# Interface edits in a minibinder against a Metallosphaera PadR regulator

The binder covers a largely helical surface on a PadR-family transcriptional regulator from Metallosphaera. Stretches near the target's two ends form this surface, which mixes aliphatic and aromatic side chains with charged ones. The binder, 69 residues long, meets it with its first and third helices.

Target sequence: MPYKETPKMMIIRGLLQVIVVYILCRYGDMYGYQIKLHIEKLHKRKIPHGVMYTTLKRMVRNGLLTSYTKEGKTFYKVTPDGRDFLRNHLYILDNVNEIIREILGYCSVTFEKQDLGKE

Starting binder sequence: SESYAEFFIRVGSKLYNLAYRVLGTDTESARELLAEIEEFKRRASEYTPEEGVYKLLTLLGKLYVLALD

Modelled complex:
Amino acid sequence: MPYKETPKMMIIRGLLQVIVVYILCRYGDMYGYQIKLHIEKLHKRKIPHGVMYTTLKRMVRNGLLTSYTKEGKTFYKVTPDGRDFLRNHLYILDNVNEIIREILGYCSVTFEKQDLGKE
Amino acid sequence: SESYAEFFIRVGSKLYNLAYRVLGTDTESARELLAEIEEFKRRASEYTPEEGVYKLLTLLGKLYVLALD
């Protein structure tokens, strides 16, 4: 039986895939180490090579990317399914952001009123 | 102004509509989440503001996890 993935781990995995597709759409096909460097530049921290390699392998297996060999390196290319994955994810994030803003507005007002108490 | 129960029902309805559009009803997980959101809305007046916000955030997180599948 596989290890049960926590909600946090599933979110981190999904976001990494979205960022990979974004980088490849933005900058064109590149090999794994280049993708890693682009992501680390955005995050200002290192990503383990094993995590990056596992993610790329899974994305190819799932049809989000294809790979090919050029000059002894494995390059990755976004598929139409990969583009759809990114578009759908951005749609979801836009709608989630609207809901989060509603909740944040509520929290700021409500918590201030609770501190004043009932008189 | 809007009561906390009215707020939970309104935002819960937005969350329901998003979940329905994104997940549909074809999987058991989707149907379970939609039912959880409806239960949250039905019980909106029973929660403290803190409990309601916590439950809303939990339901939103479940939607996001399922949407990533």

All structures are predicted, and every outcome reflects a model's scoring of the interface rather than a measurement. Each trial edits the baseline, the best design so far. Residues belong to the binder unless marked as the target's.

## 1. Arg10Asn/Tyr64Asn

Arg10Asn/Tyr64Asn is inferior to the starting design by the score. Arg10 originally forms a salt bridge with target Glu102, while Tyr64 lies against target Leu15, Ile92 and Leu93 and hydrogen-bonds to target His89. The variant has no reliable placement. Losing charge, nonpolar surface or both could account for the result.

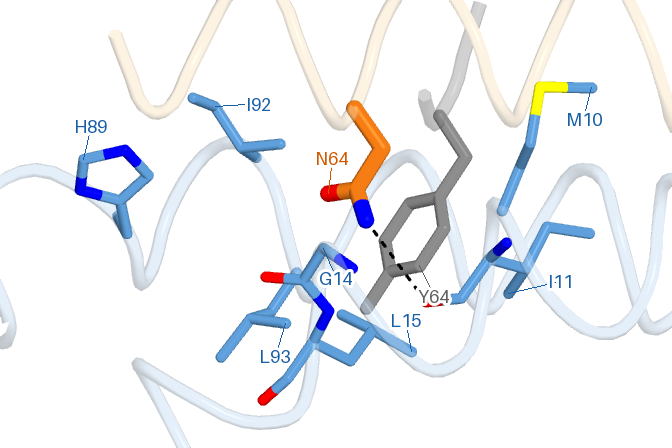
Tyr64Asn near target Leu15, His89, Ile92 and Leu93, with the old side chain gray, the new one orange and target residues blue. Only one of the repeated predictions is pictured each time, with dashes for its possible hydrogen bonds; only those that persist from model to model count as bonds in the text.

## 2. Phe7Ile/Leu18Glu/Pro49Asp

Phe7Ile/Leu18Glu/Pro49Asp also scores as inferior. In the baseline, Phe7 rests on target Glu102 and Tyr106, Leu18 on target Asn95, and Pro49 on target Tyr106 and Thr110. New carboxylates may suit these packing positions poorly, but the modelled complex is too uncertain to show their contacts.

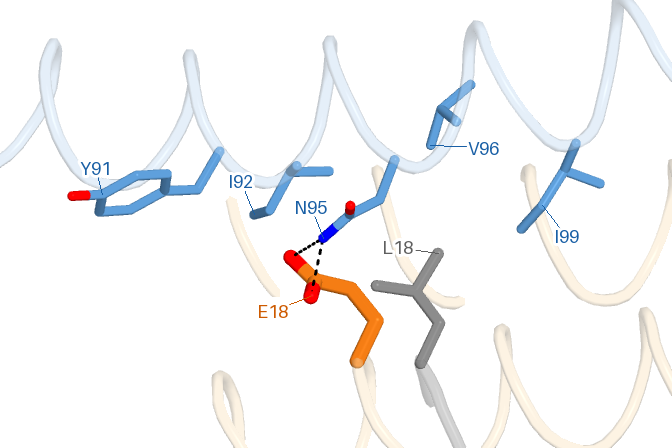
Leu18Glu beside target Ile92, Asn95 and Val96.

## 3. Leu15Lys/Leu18Thr

With Leu15Lys/Leu18Thr, the design is inferior by the score. These first-helix leucines cover target Ile99 and Asn95, respectively. Their replacements cannot be placed confidently, though a charge beside the target isoleucine and a shorter, polar neighbour plausibly erode hydrophobic packing.

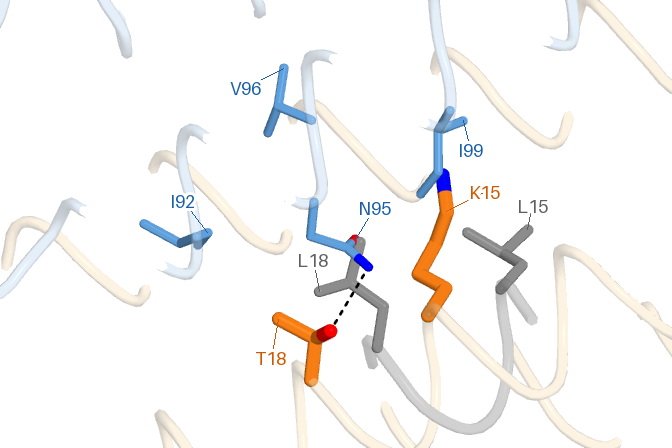
Leu15Lys/Leu18Thr facing target Asn95, Val96 and Ile99.

## 4. Tyr4Asp

Tyr4Asp is superior by the score and becomes the baseline. Tyr4, early in the first helix, leans on target Tyr106. Aspartate keeps that contact and adds a hydrogen bond, a likely benefit of pairing a carboxylate with a phenolic hydroxyl. Lys14 also gains a salt bridge to target Glu98.

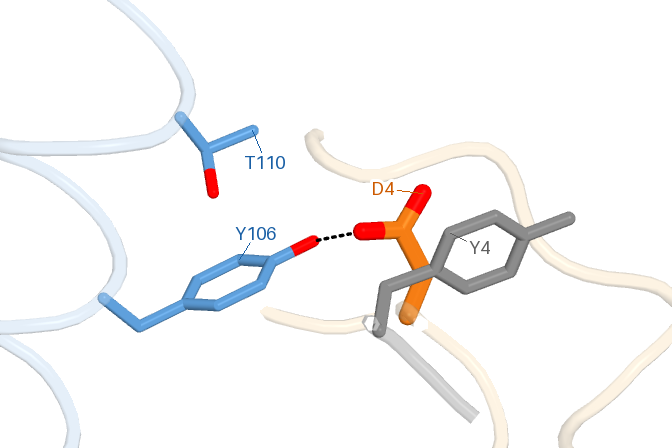
Tyr4Asp with target Tyr106 and Thr110.

## 5. Asp4Ile/Phe7Leu/Arg10Lys

By the score, Asp4Ile/Phe7Leu/Arg10Lys is far inferior. Isoleucine cannot reproduce Asp4's hydrogen bond to target Tyr106, leucine removes the ring lying against target Glu102 and Tyr106, and lysine reshapes the charged group paired with target Glu102. No dependable arrangement emerges, so each is only a possible cause.

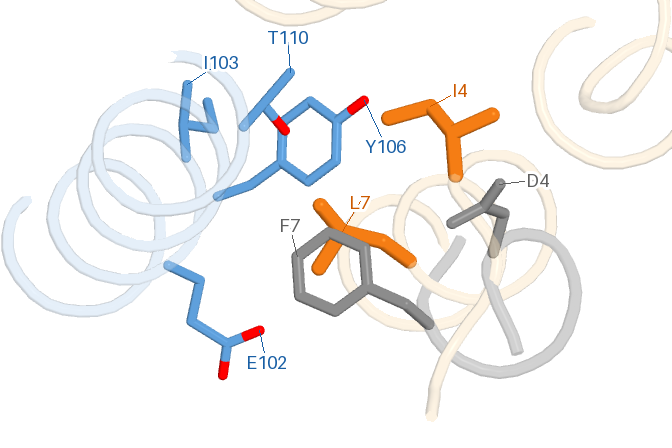
Asp4Ile/Phe7Leu near target Glu102, Ile103 and Tyr106.

## 6. Tyr64Thr/Val65Ile

Tyr64Thr/Val65Ile proves superior by the score, and both edits carry forward. In the third helix, position 64 keeps target Leu15 but trades target Ile92 and Leu93 for Gly14 and Val96. Position 65 keeps target Met10 and trades target Ile11 for Arg13. Tyr54 and Leu57 now reach target Pro7, and Val22 reaches target Tyr91, suggesting that the binder settles differently.

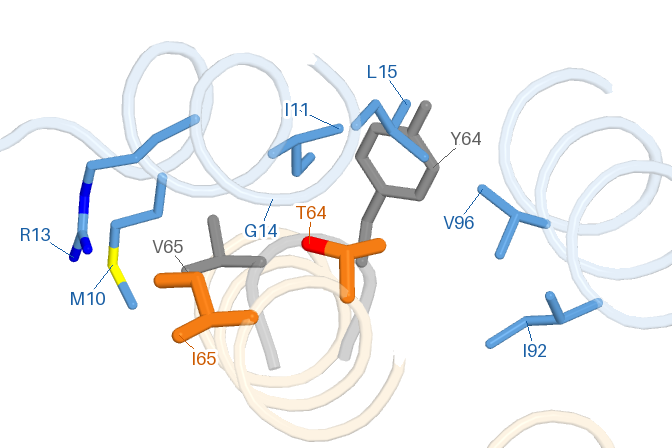
Tyr64Thr/Val65Ile among target Met10, Arg13, Gly14, Leu15 and Val96.

## 7. Arg21Lys/Leu68Phe/Asp69Leu

The score rates Arg21Lys/Leu68Phe/Asp69Leu inferior. Phe68 retains the leucine's contacts and adds target Phe85. However, Lys21 lacks the arginine's hydrogen bond to target Tyr91, and terminal Leu69 gives up salt bridges to target Arg13 and Arg58. A hydrophobic residue beside those arginines may cost more than the added packing returns.

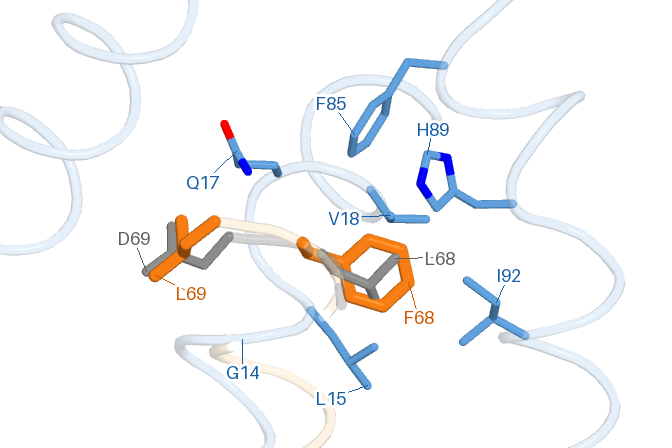
Leu68Phe/Asp69Leu with target Gln17, Val18, Phe85 and His89.

## 8. Thr58Ile

Thr58Ile alone is inferior by the score. Threonine, midway along the third helix, only grazes target Pro7 and Met10. Isoleucine sits against target Pro7, but Leu57 loses target Ile11, so the larger side chain may displace a more useful contact.

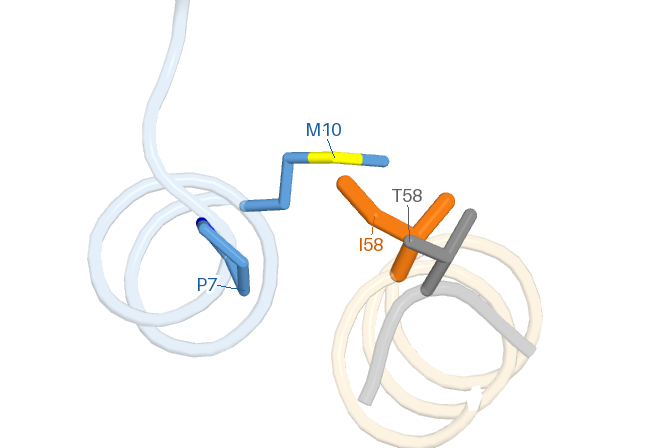
Thr58Ile beside target Pro7 and Met10.

## 9. Asp4Lys/Gly61Phe

Asp4Lys/Gly61Phe yields an inferior score. Lys4 loses the hydrogen bond and most of the contact with target Tyr106. Gly61 skims target Met10 and Ile11, whereas Phe61 finds no consistent partner. Ile65 and Ala67 gain contacts while Tyr54 and Leu57 leave target Pro7, perhaps because the ring shifts the helix.

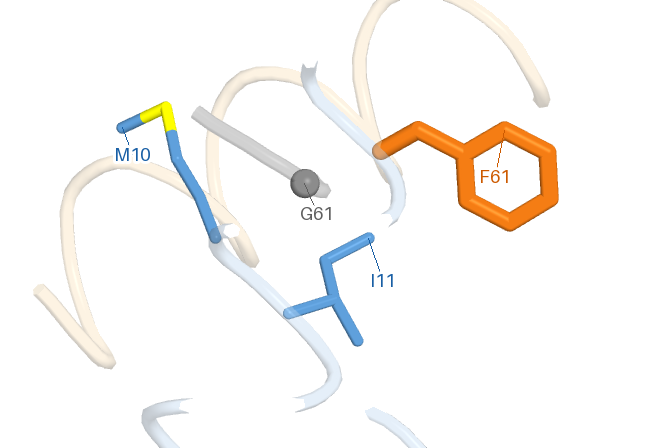
Gly61Phe opposite target Met10 and Ile11.

## 10. Pro49Ile/Leu60Gly

Pro49Ile/Leu60Gly is inferior by a wide margin in the score. Pro49 meets target Tyr106, Thr110 and Phe111, and Leu60 sits among target Ile11, Val96, Ile99 and Ile100. Glycine probably leaves a cavity and destabilizes the helix, although the variant's placement is uncertain and Ile49 may contribute.

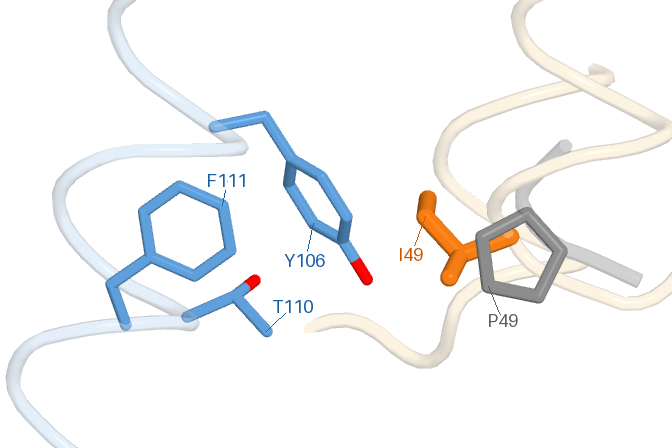
Pro49Ile near target Tyr106, Thr110 and Phe111.

## 11. Val11Ile/Tyr54Phe

Val11Ile/Tyr54Phe scores as inferior to the baseline. Val11 brushes target Ile99, Glu102 and Ile103; the larger Ile11 presses on target Glu102, which loses its salt bridge with Lys14. Crowding of that glutamate is a plausible cause. Phe54 still meets target Pro7, though its missing hydroxyl could also matter.

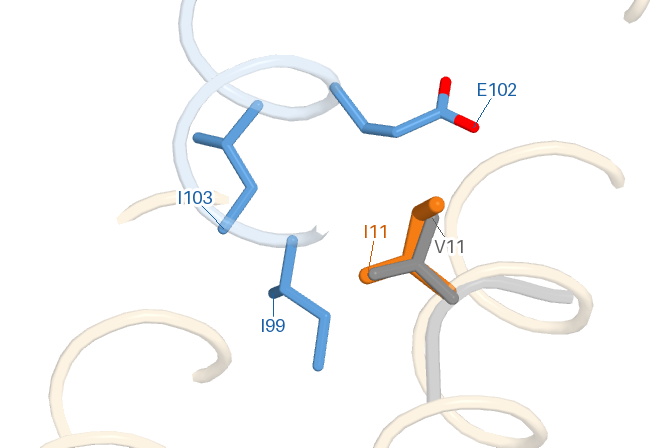
Val11Ile facing target Ile99, Glu102 and Ile103.

## 12. Leu57Phe/Ile65Val

Leu57Phe/Ile65Val comes out inferior by the score. Phe57 keeps the leucine's partners, target Pro7, Ile11 and Ile103, and Val53 gains target Ile103. Shortening Ile65 leaves only glancing contact with target Met10 and Arg13, which seems the likelier cost.

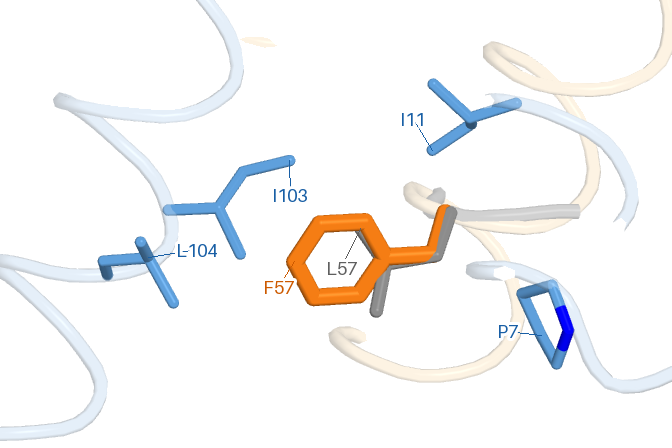
Leu57Phe among target Pro7, Ile11, Ile103 and Leu104.

## 13. Arg21Ala/Leu57Trp

Arg21Ala/Leu57Trp is about level with the baseline by the score and is not kept. Trp57 extends the leucine's contacts to target Lys8, Ile100 and Leu104, while Ala21 surrenders the hydrogen bond and packing with target Tyr91. The effects may cancel, or both may be small.

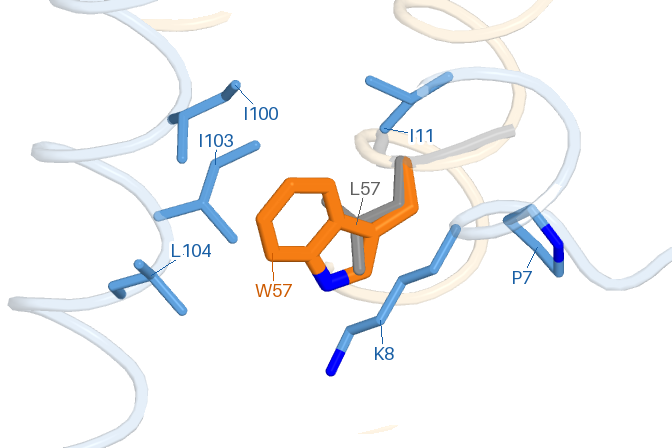
Leu57Trp with target Pro7, Lys8, Ile11, Ile100, Ile103 and Leu104.

## 14. Glu50Arg/Asp69Asn

Glu50Arg/Asp69Asn gives a superior score and a new baseline. Arg50 lies against target Phe111, as the glutamate does. Asn69 loses the salt bridges to target Arg13 and Arg58, and contact with target Gly14 passes from Leu68 to Ile65. These contacts do not explain the gain.

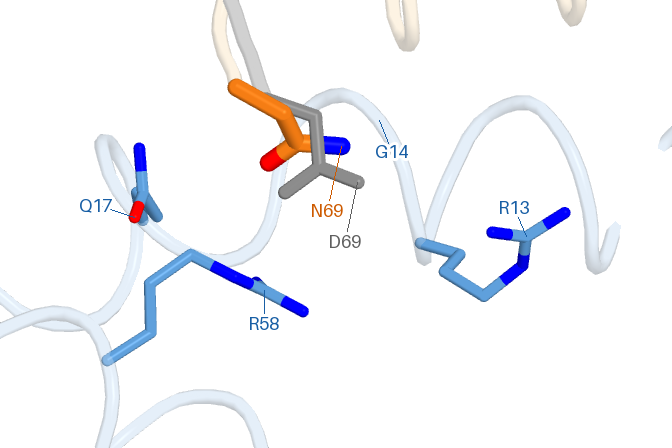
Asp69Asn near target Arg13, Gly14, Gln17 and Arg58.

## 15. Phe7Leu/Leu18Val/Leu56Phe

Phe7Leu/Leu18Val/Leu56Phe leaves the score essentially unchanged, so the baseline stands. Leu7 keeps target Tyr106 but loses target Glu102, Val18 still meets target Asn95, and Phe56 reaches target Ile99 as well as Ile103. Elsewhere, Arg50 gains a salt bridge to target Asp115, while Leu15 and Leu60 lose target Ile99. Gains and losses appear to balance.

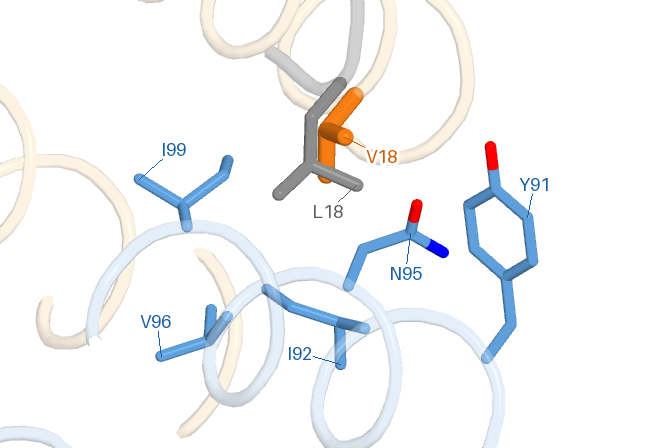
Leu18Val beside target Ile92, Asn95 and Ile99.

## 16. Lys14Asn/Leu57Phe

Lys14Asn/Leu57Phe is comparable to the baseline by the score and is set aside. Asn14 forfeits the salt bridge to target Glu102, Phe57 preserves the leucine's contacts, and Val53 again gains target Ile103. Either that bridge matters little or the added packing compensates.

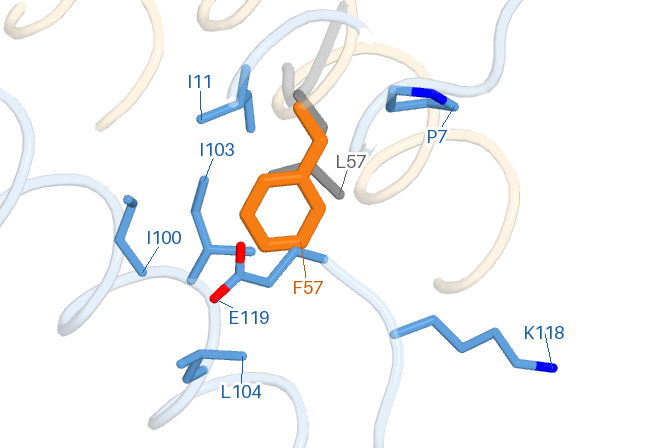
Leu57Phe facing target Pro7, Ile11, Ile100 and Ile103.

## 17. Leu60Ile/Leu63Phe/Thr64Leu

Leu60Ile/Leu63Phe/Thr64Leu is superior by the score and is adopted. Ile60 keeps target Ile11 but releases target Val96, Ile99 and Ile100. Phe63 reaches target Ile92 and Val96, where leucine has no stable contact, and Leu64 adds target Ile11 to the threonine's partners. Phe7 also gains target Ile103, and Lys14 target Ile99. Fuller hydrophobic coverage probably helps, though no single edit can be credited.

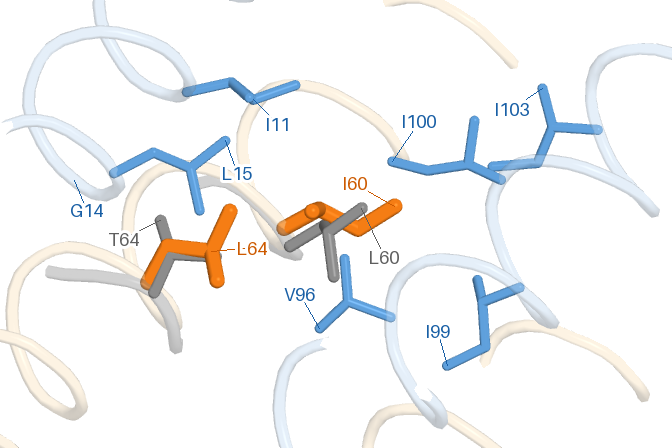
Leu60Ile/Thr64Leu among target Ile11, Gly14, Leu15 and Val96.

## 18. Lys14Gln/Gly61Ala/Lys62Leu

Lys14Gln/Gly61Ala/Lys62Leu ranks as inferior by the score. Gln14 stays on target Ile99 but loses the salt bridge to target Glu102. Ala61 meets target Met10 and Ile11 more fully than glycine, and Leu62, like lysine, touches target Met10. Lost charge or crowding at position 61 may be responsible.

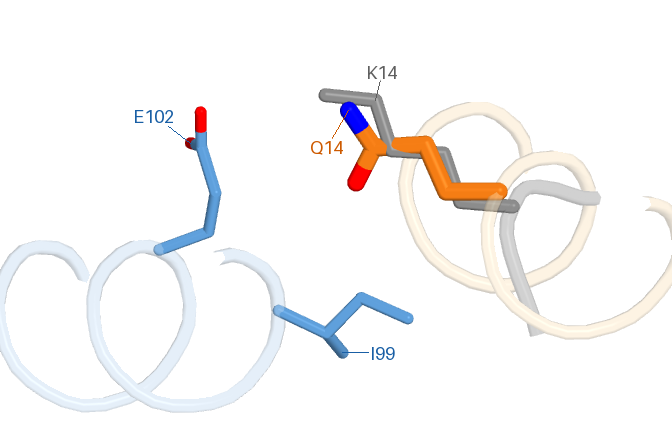
Lys14Gln beside target Ile99 and Glu102.

## The resulting design and the target's preferences

The trial 17 design is the best overall, far superior to the start by the score and with a confidently predicted interface. It carries Tyr4Asp/Glu50Arg/Leu60Ile/Leu63Phe/Tyr64Leu/Val65Ile/Asp69Asn.

Final binder sequence: SESDAEFFIRVGSKLYNLAYRVLGTDTESARELLAEIEEFKRRASEYTPREGVYKLLTLIGKFLILALN

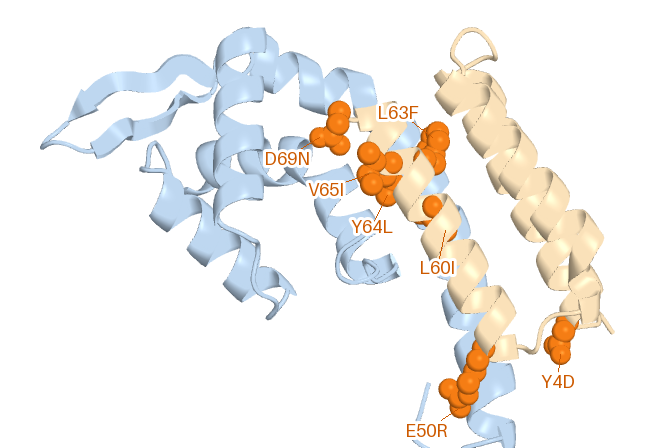
The final complex, with the target pale blue, the binder pale orange and side chains differing from the start as orange spheres.

On the first helix, the predictions favor a short hydrogen-bond acceptor at position 4 for target Tyr106, the only improvement isolated by a single edit. Phe7 and Phe8 flank that tyrosine, basic residues at 10 and 14 pair with target Glu102, and nonpolar residues at 15, 18 and 22 follow the target helix from Ile99 to Tyr91.

On the third helix, they favor a continuous hydrophobic face: Pro49 and Val53 near target Tyr106 and Phe111, Leu56 and Leu57 on target Ile103, an aromatic ring at 63, and sizeable aliphatic residues at 60, 64, 65 and 68. Position 57 appears to accommodate aromatic rings without clear benefit, and the terminal salt bridges seem dispensable.

The predictions disfavor isoleucine at 58. With less certainty, because the edits come in groups, they also disfavor glycine at 60, added bulk at 11 or 61, a shorter side chain at 65, charges at 15 or 18, and replacing Arg10.